# Side-chain changes in a minibinder directed at TusB

The starting design is a helical minibinder of 85 residues, and it has no well-defined position on its target, the sulfur relay protein TusB from Gammaproteobacteria. All structures here are computed, and every verdict on binding is a prediction from a modelled interface, not a measurement.

Target sequence: MSTLHIVNKPRQAMELCIRAVASGDTVLLIEDAVYELMSSAQRLNVLPGGCSVCVMDMDAKARGVEVSAPFEVIDYNRFVSLCVDDDKILSWF

Starting design: SSPNEVMLEKIAIVLRKSKRRYEQDKRAEGEERAEKRSQGIELLFAAARLLNAFVERVSDEELTERAKRLLEEAKELLEKLMALV

Folding the sequences together gives this model.
Amino acid sequence: MSTLHIVNKPRQAMELCIRAVASGDTVLLIEDAVYELMSSAQRLNVLPGGCSVCVMDMDAKARGVEVSAPFEVIDYNRFVSLCVDDDKILSWF
Amino acid sequence: SSPNEVMLEKIAIVLRKSKRRYEQDKRAEGEERAEKRSQGIELLFAAARLLNAFVERVSDEELTERAKRLLEEAKELLEKLMALV
Repeated sequence: MSTLHIVNKPRQAMELCIRAVASGDTVLLIEDAVYELMSSAQRLNVLPGGCSVCVMDMDAKARGVEVSAPFEVIDYNRFVSLCVDDDKILSWF
Repeated sequence: SSPNEVMLEKIAIVLRKSKRRYEQDKRAEGEERAEKRSQGIELLFAAARLLNAFVERVSDEELTERAKRLLEEAKELLEKLMALV
């Protein structure tokens, strides 16, 4: 069983999400949450092994945020596929 | 099928997942019922977000009308799920 965690704001929303992420889950950063990649993605370093972090390309580009390994840049079509493929979806505002 | 048609079909799958959670909520009791309702609401928010973006990005009138109909379905189901709160 896998969960897609959609985070659209940094800091508080991200902290709450991190408490819920399990190995095998996917974290998707959209909108302002892409700012979590700044400062060497410090908050994301505590995520359990075996989870994936995806970043919406359009949101990162709009905010001037560069995305580097190990984070995967995705487009809207991939976002739709994640919503289909994962067993649960949780949103963190 | 065009890429946009395929995308809309996938979004419809997300919406169907939310409808399934609504059906499970009606049959569940106690803590399981709250869990199924929460799962359905999250899927509806995801579906609505995807449908709104589709309507804004896609110019094909037939596809956007289909997306708007799905969005109305999502809004109606959300109202039913929120009334259970």

Each mutant is made from, and compared with, the best design so far, called the baseline.

## 1. K10F and K17W

Carrying K10F and K17W, the binder is predicted to interact with TusB more weakly than the starting design does. Two lysines on its first helix become aromatic residues, trading charge for bulk. Neither design can be placed reliably, so contacts cannot explain the decline.

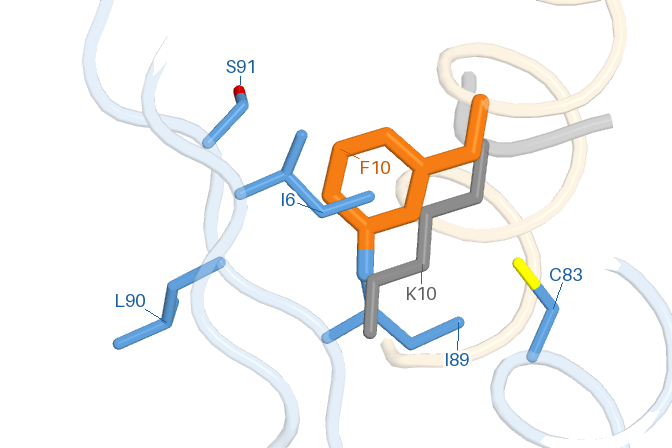
K10F near target Ile6, Cys83 and Ile89, with the old binder laid onto the new pose (old side chain gray, new one orange, target residues blue). The close-ups each come from a single predicted structure, whose polar contacts are dashed; the text counts only contacts that most of the models share.

## 2. L50V

With L50V, the complex is expected to form about as readily as before. The change shortens a hydrophobic side chain on the binder's second helix. Placement is uncertain with either residue, and the starting design remains the baseline.

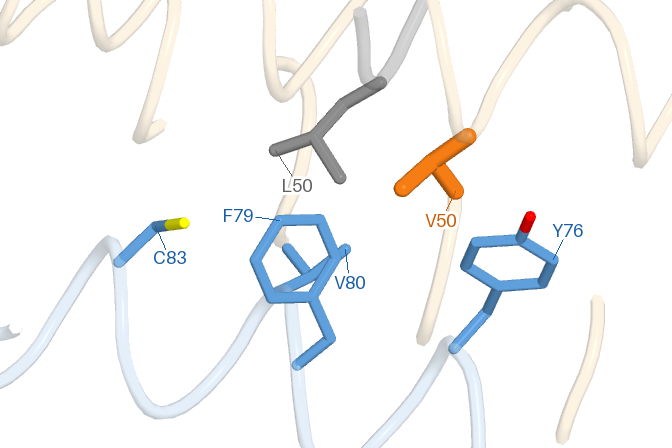
L50V beside target Tyr76, Phe79, Val80 and Cys83.

## 3. M7I and I11L

Introducing M7I and I11L gives a decline in predicted binding. Both positions on the binder's first helix stay hydrophobic but alter their branching. The binder still finds no settled position, which leaves the cause unclear.

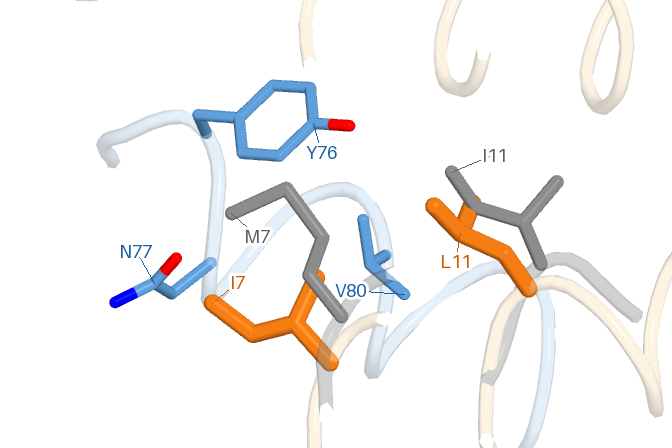
M7I and I11L with target Tyr76, Asn77 and Val80.

## 4. L43F

For L43F, the computed binding outlook is strongly positive. With leucine at this second-helix position, the binder has no dependable placement. With phenylalanine it has one, and the ring rests against target Asp87, Lys88 and Ile89, where a loop runs into a strand. The broader, flatter side chain probably fits this surface well enough to anchor the helix. This mutant becomes the baseline.

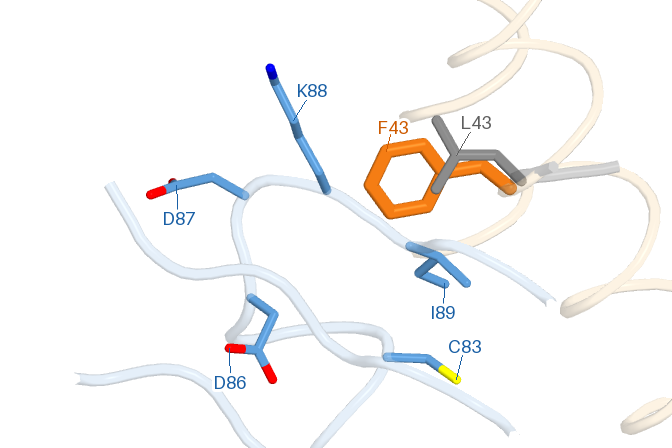
L43F with target Asp87, Lys88 and Ile89.

## 5. M7S and L50M

The pairing of M7S and L50M is predicted to be highly unfavorable. In the baseline, binder Met7 lies against target Tyr76, Asn77 and Val80. Binder Leu50 covers Tyr76, Phe79, Val80 and Cys83 on the same target helix, and its backbone hydrogen-bonds to that tyrosine. The mutant has no settled position. Disturbed packing along this helix is a plausible cause, though the two changes cannot be separated.

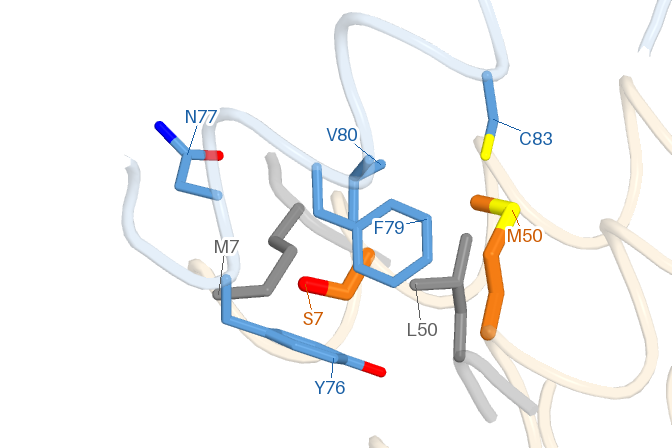
L50M and M7S laid onto the earlier design's pose, near target Tyr76, Asn77, Phe79 and Val80.

## 6. E42R and A53L

With E42R and A53L introduced, predicted affinity falls sharply. Glu42, on the binder's second helix, lies along target strand residues Ile89, Leu90 and Ser91, hydrogen-bonding to both the backbone and side chain of the serine. Arginine keeps the first two contacts but loses the serine.

Binder Leu53 retains the alanine's contact with target Tyr76 and adds Met58. Elsewhere, new hydrogen bonds form to target Ile89 and Tyr76. The lost serine bonds may outweigh these gains, although either change could contribute.

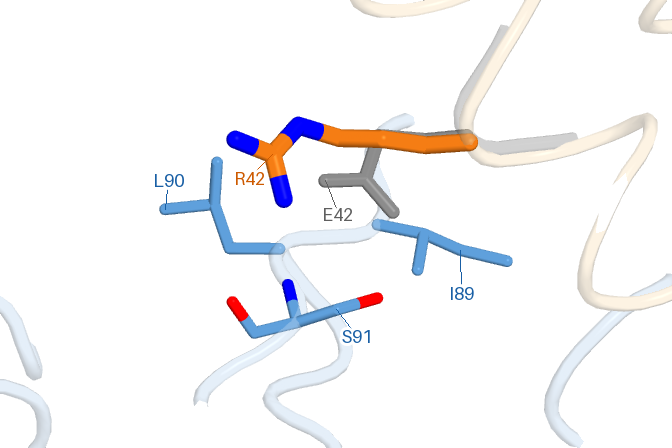
E42R beside target Ile89, Leu90 and Ser91.

## 7. E42F

Carrying E42F, the binder forms a far weaker modelled interaction than the baseline. The ring meets target Ile6, Cys83 and Ile89 but cannot reproduce the hydrogen bonds to Ser91. The interface also rearranges: binder Lys17 and Arg21 gain salt bridges to target Asp87, while binder Glu35 loses its bridge to target Lys88. Hydrophobic contact appears a poor substitute for the glutamate's polar grip on the strand.

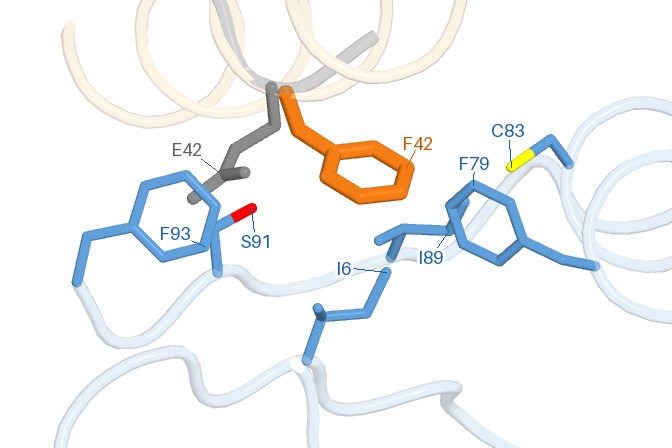
E42F near target Ile6, Cys83, Ile89 and Ser91, with the old binder laid onto the new pose.

## 8. R49L

After R49L, the complex is predicted to form less readily. Arg49, on the binder's second helix, makes a salt bridge with target loop residue Glu31 and leans on target Phe79. Leucine gives up both and touches target Phe93 instead. Arginine probably suits this site because it combines a long aliphatic stem with a charged tip.

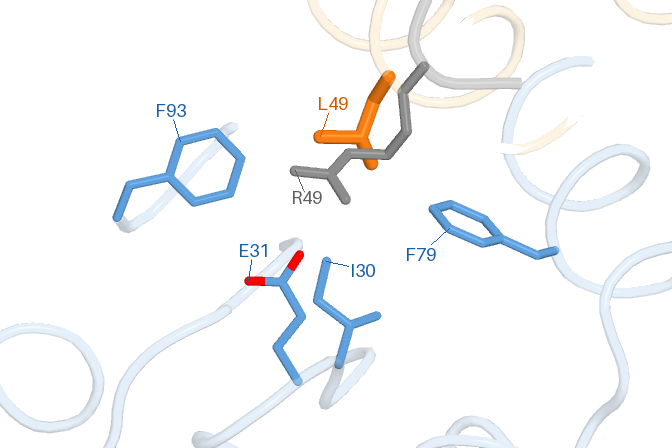
R49L with target Glu31, Phe79 and Phe93.

## 9. K10A

Introducing K10A brings a steep decline in predicted binding. Binder Lys10 rests on target Val80 and hydrogen-bonds to target Ser81, whereas the alanine mutant cannot be placed with confidence. A methyl group may be too short to reach across to this helix, and it offers no polar group.

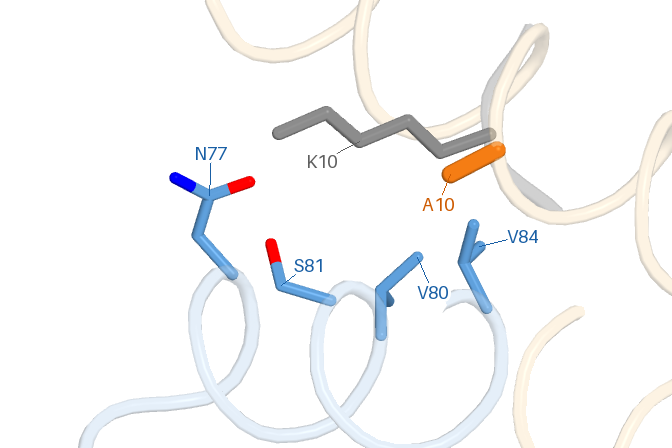
K10A laid onto the earlier design's pose, beside target Val80, Ser81 and Val84.

## 10. K17Y and L50W

For K17Y with L50W, the predicted outlook is strongly negative. Binder Lys17 hydrogen-bonds to the backbone of target Cys83, Val84 and Asp86, where the helix ends, while binder Leu50 sits against the side of that helix. With aromatic residues at both positions, the binder loses its defined placement. Lost hydrogen bonds, crowding or both could be responsible.

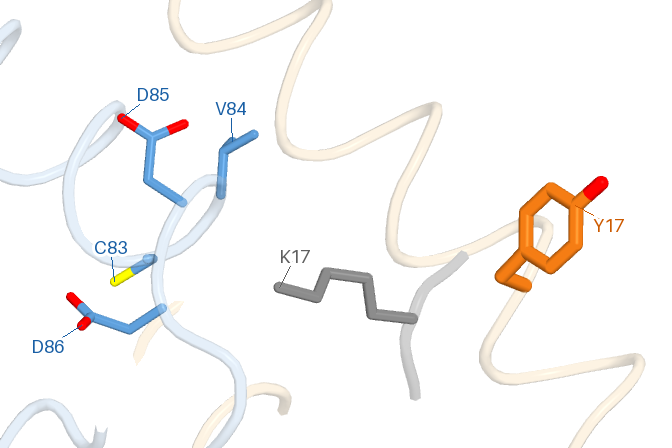
K17Y laid onto the earlier design's pose, near target Cys83, Val84 and Asp86.

## 11. L50W

L50W alone is computed to be highly unfavorable. The leucine's contacts with target Tyr76, Phe79, Val80 and Cys83 give way to an uncertain placement, even with binder Lys17 intact. Tryptophan is probably too large for the space between the binder and target helices.

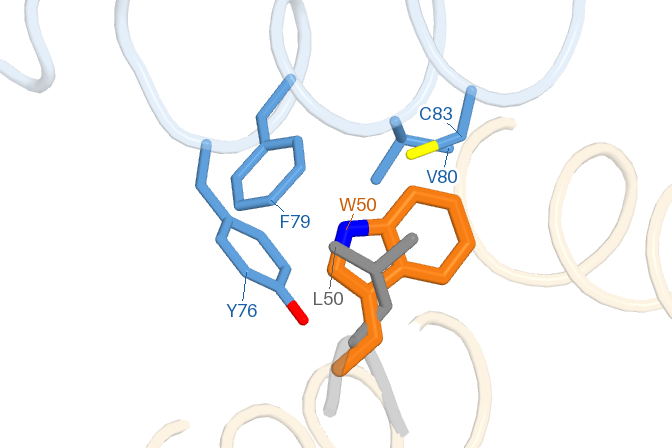
L50W laid onto the earlier design's pose, with target Tyr76, Phe79, Val80 and Cys83.

## 12. E42K

With E42K introduced, predicted affinity drops far below the baseline. Lysine touches only target Ile89, losing Leu90 and the hydrogen bonds to Ser91. Arginine, phenylalanine and lysine all lack glutamate's acceptor oxygens, which suggests that the target strand needs a hydrogen-bond acceptor here.

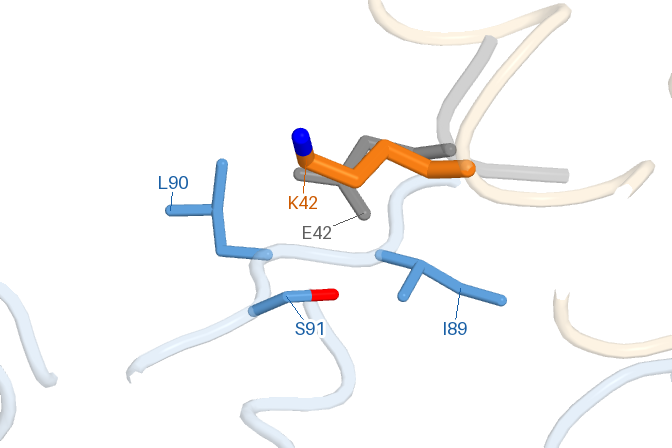
E42K alongside target Ile89, Leu90 and Ser91.

## 13. R49G and A53S

Carrying R49G and A53S, the binder is expected to hold TusB more weakly. Glycine loses the arginine's contacts with target Glu31 and Phe79 and makes no lasting ones of its own, while serine still touches target Tyr76 as alanine does. The resemblance to R49L points toward the missing arginine, but a cost from the serine cannot be excluded.

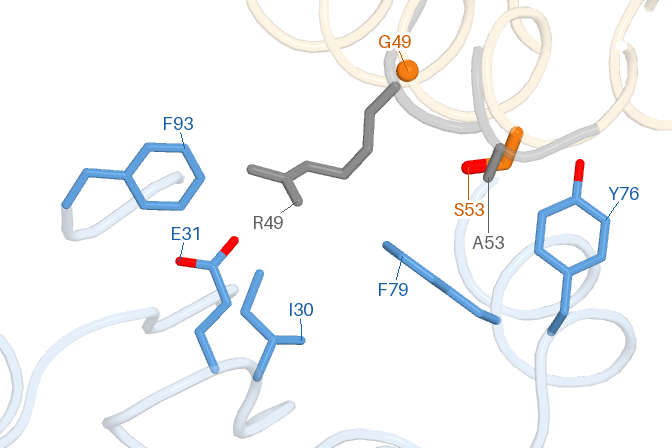
R49G and A53S with target Glu31, Tyr76 and Phe79.

## 14. K17F

After K17F, the modelled complex forms far less readily. Phenylalanine cannot make the lysine's hydrogen bonds to the backbone of target Cys83, Val84 and Asp86, and no clear binding position remains. The end of a helix exposes carbonyl oxygens, which likely favor an ammonium group over an aromatic ring.

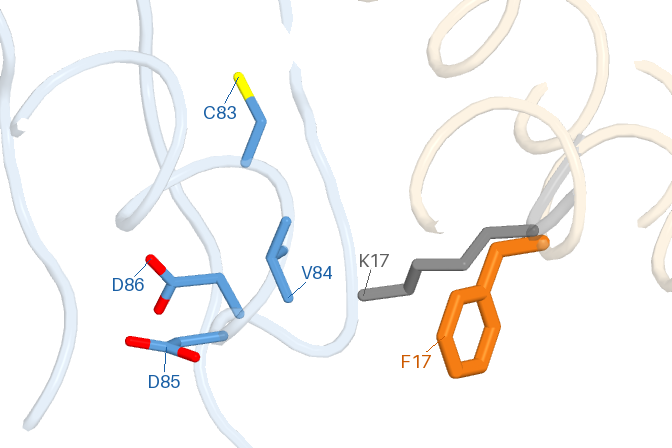
K17F laid onto the earlier design's pose, beside target Cys83, Val84 and Asp86.

## 15. V14Y and F54V

Introducing V14Y and F54V produces a large decline in predicted binding. In the baseline, binder Val14 nestles against target Cys83 and Val84, whereas binder Phe54 only grazes target Tyr76. The mutant has no reliable placement. Tyrosine may crowd a close contact, though removing the phenylalanine could also disturb the binder's own packing.

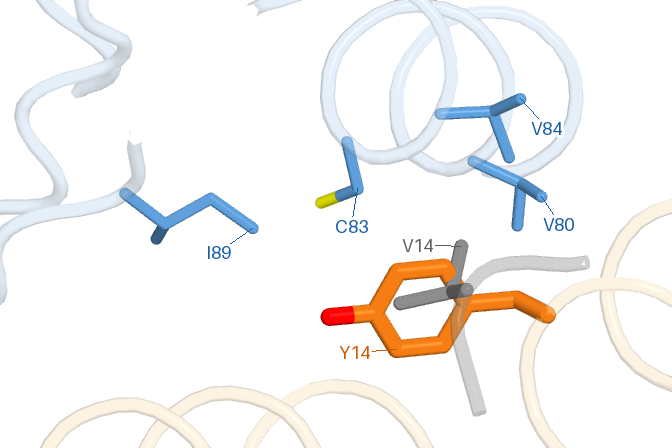
V14Y with target Val80, Cys83, Val84 and Ile89.

## 16. K17Y and A53Y

K17Y together with A53Y is predicted to be highly unfavorable. Binder Tyr53 extends beyond the alanine's contact with target Tyr76 to reach Met56, Met58, Asp59 and Phe79, hydrogen-bonding to the aspartate. Binder Tyr17, however, merely rests on target Val84, without the lysine's backbone bonds, and binder Met7 and Lys10 lose target Val80. The enlarged patch apparently cannot repay these losses, which agrees with K17F without isolating either change.

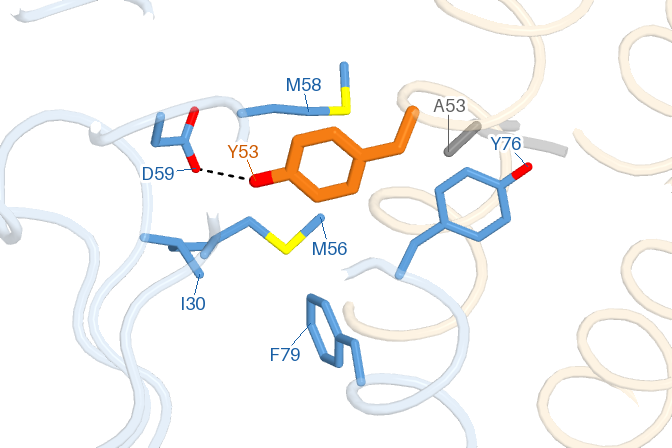
A53Y among target Met56, Met58, Asp59, Tyr76 and Phe79.

## 17. M7T and K10E

With M7T and K10E introduced, predicted affinity rises. Binder Thr7 keeps the methionine's contact with target Tyr76, gives up Val80 and gains a hydrogen bond to Asn77. Binder Glu10 loses the lysine's bond to target Ser81 and only brushes the helix. Elsewhere, binder Gln39 bonds to the backbone of target Ile89, and binder Arg57 meets target Tyr76.

The new contacts may explain the gain, but neither change can be credited alone. Despite the K10A result, binder Lys10 is evidently replaceable in this setting. Both changes join L43F in the baseline.

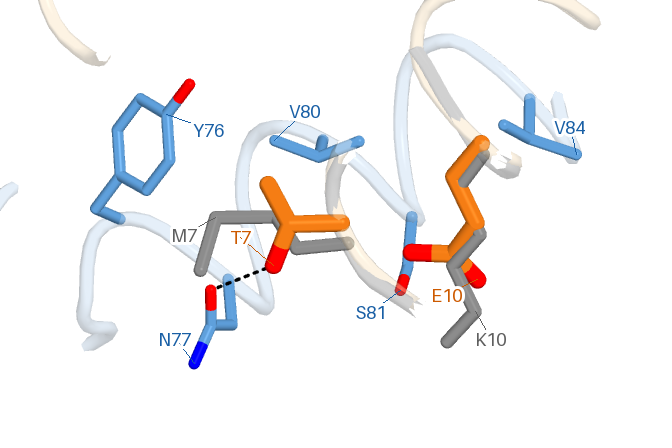
M7T and K10E with target Tyr76, Asn77, Val80 and Ser81.

## 18. D25A

With D25A, predicted affinity rises again. Neither aspartate nor alanine at this position on the binder's first helix makes lasting contact with TusB. The salt bridge from binder Glu35 to target Lys88 and the hydrogen bond from binder Gln39 to target Ile89 both disappear, so contacts do not explain the gain. Alanine's greater helix propensity may steady the binder. The change is kept.

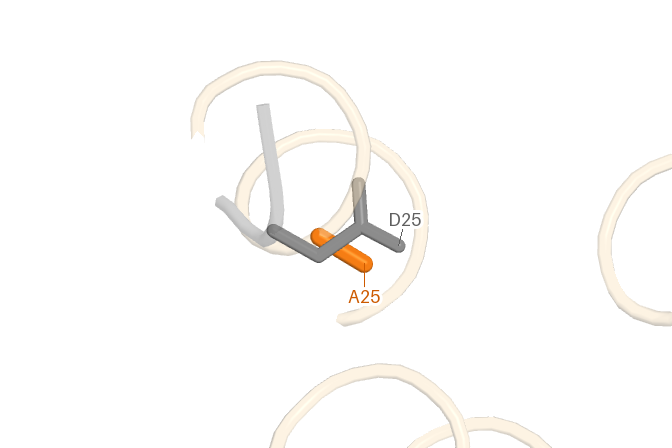
D25A, with no target residue close enough to be drawn.

## The resulting design

The best design overall carries M7T, K10E, D25A and L43F. It is predicted to bind far better than the start, with a confidently modelled interface.

Final sequence: SSPNEVTLEEIAIVLRKSKRRYEQAKRAEGEERAEKRSQGIEFLFAAARLLNAFVERVSDEELTERAKRLLEEAKELLEKLMALV

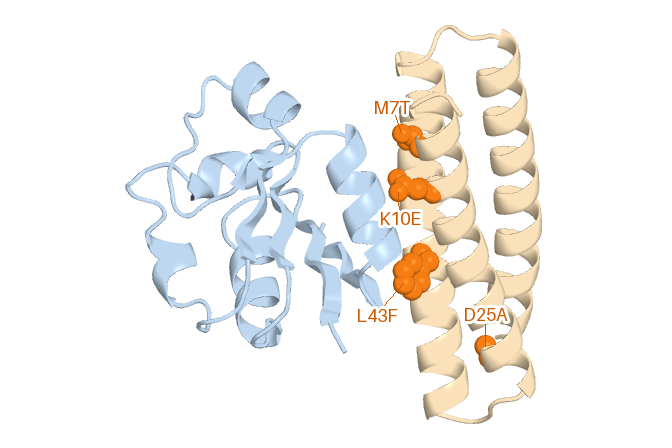
The whole final complex, with TusB pale blue, the binder pale orange and side chains that differ from the start as orange spheres.

## What TusB wants from a binder

The predictions favor two helices that together engage the target from Tyr76 to Ser91. On the binder's second helix, they favor an aromatic Phe43 against target Asp87 to Ile89, a hydrogen-bond acceptor such as Glu42 facing target Ser91, and a positively charged Arg49 paired with target Glu31. A medium-sized hydrophobic residue, binder Leu50, suits the face of the target helix, with the small binder Ala53 beside target Tyr76.

On the binder's first helix, they favor Lys17 donating hydrogen bonds to the end of the target helix, and aliphatic Ile11, Ile13 and Val14 over the patch formed by target Val80, Cys83 and Val84. Binder Thr7, bonded to target Asn77, is favored in combination with binder Glu10, and alanine is preferred at binder position 25, away from the interface.

The predictions argue against positive or aromatic residues at binder position 42, aromatic rings at 17, tryptophan at 50, alanine at 10 and removal of the arginine at 49. Bulky residues at 14 and 53 are also suspect, although they appear only alongside other changes. Extra packing does not seem to compensate for losing the hydrogen bonds of binder Lys17 or Glu42.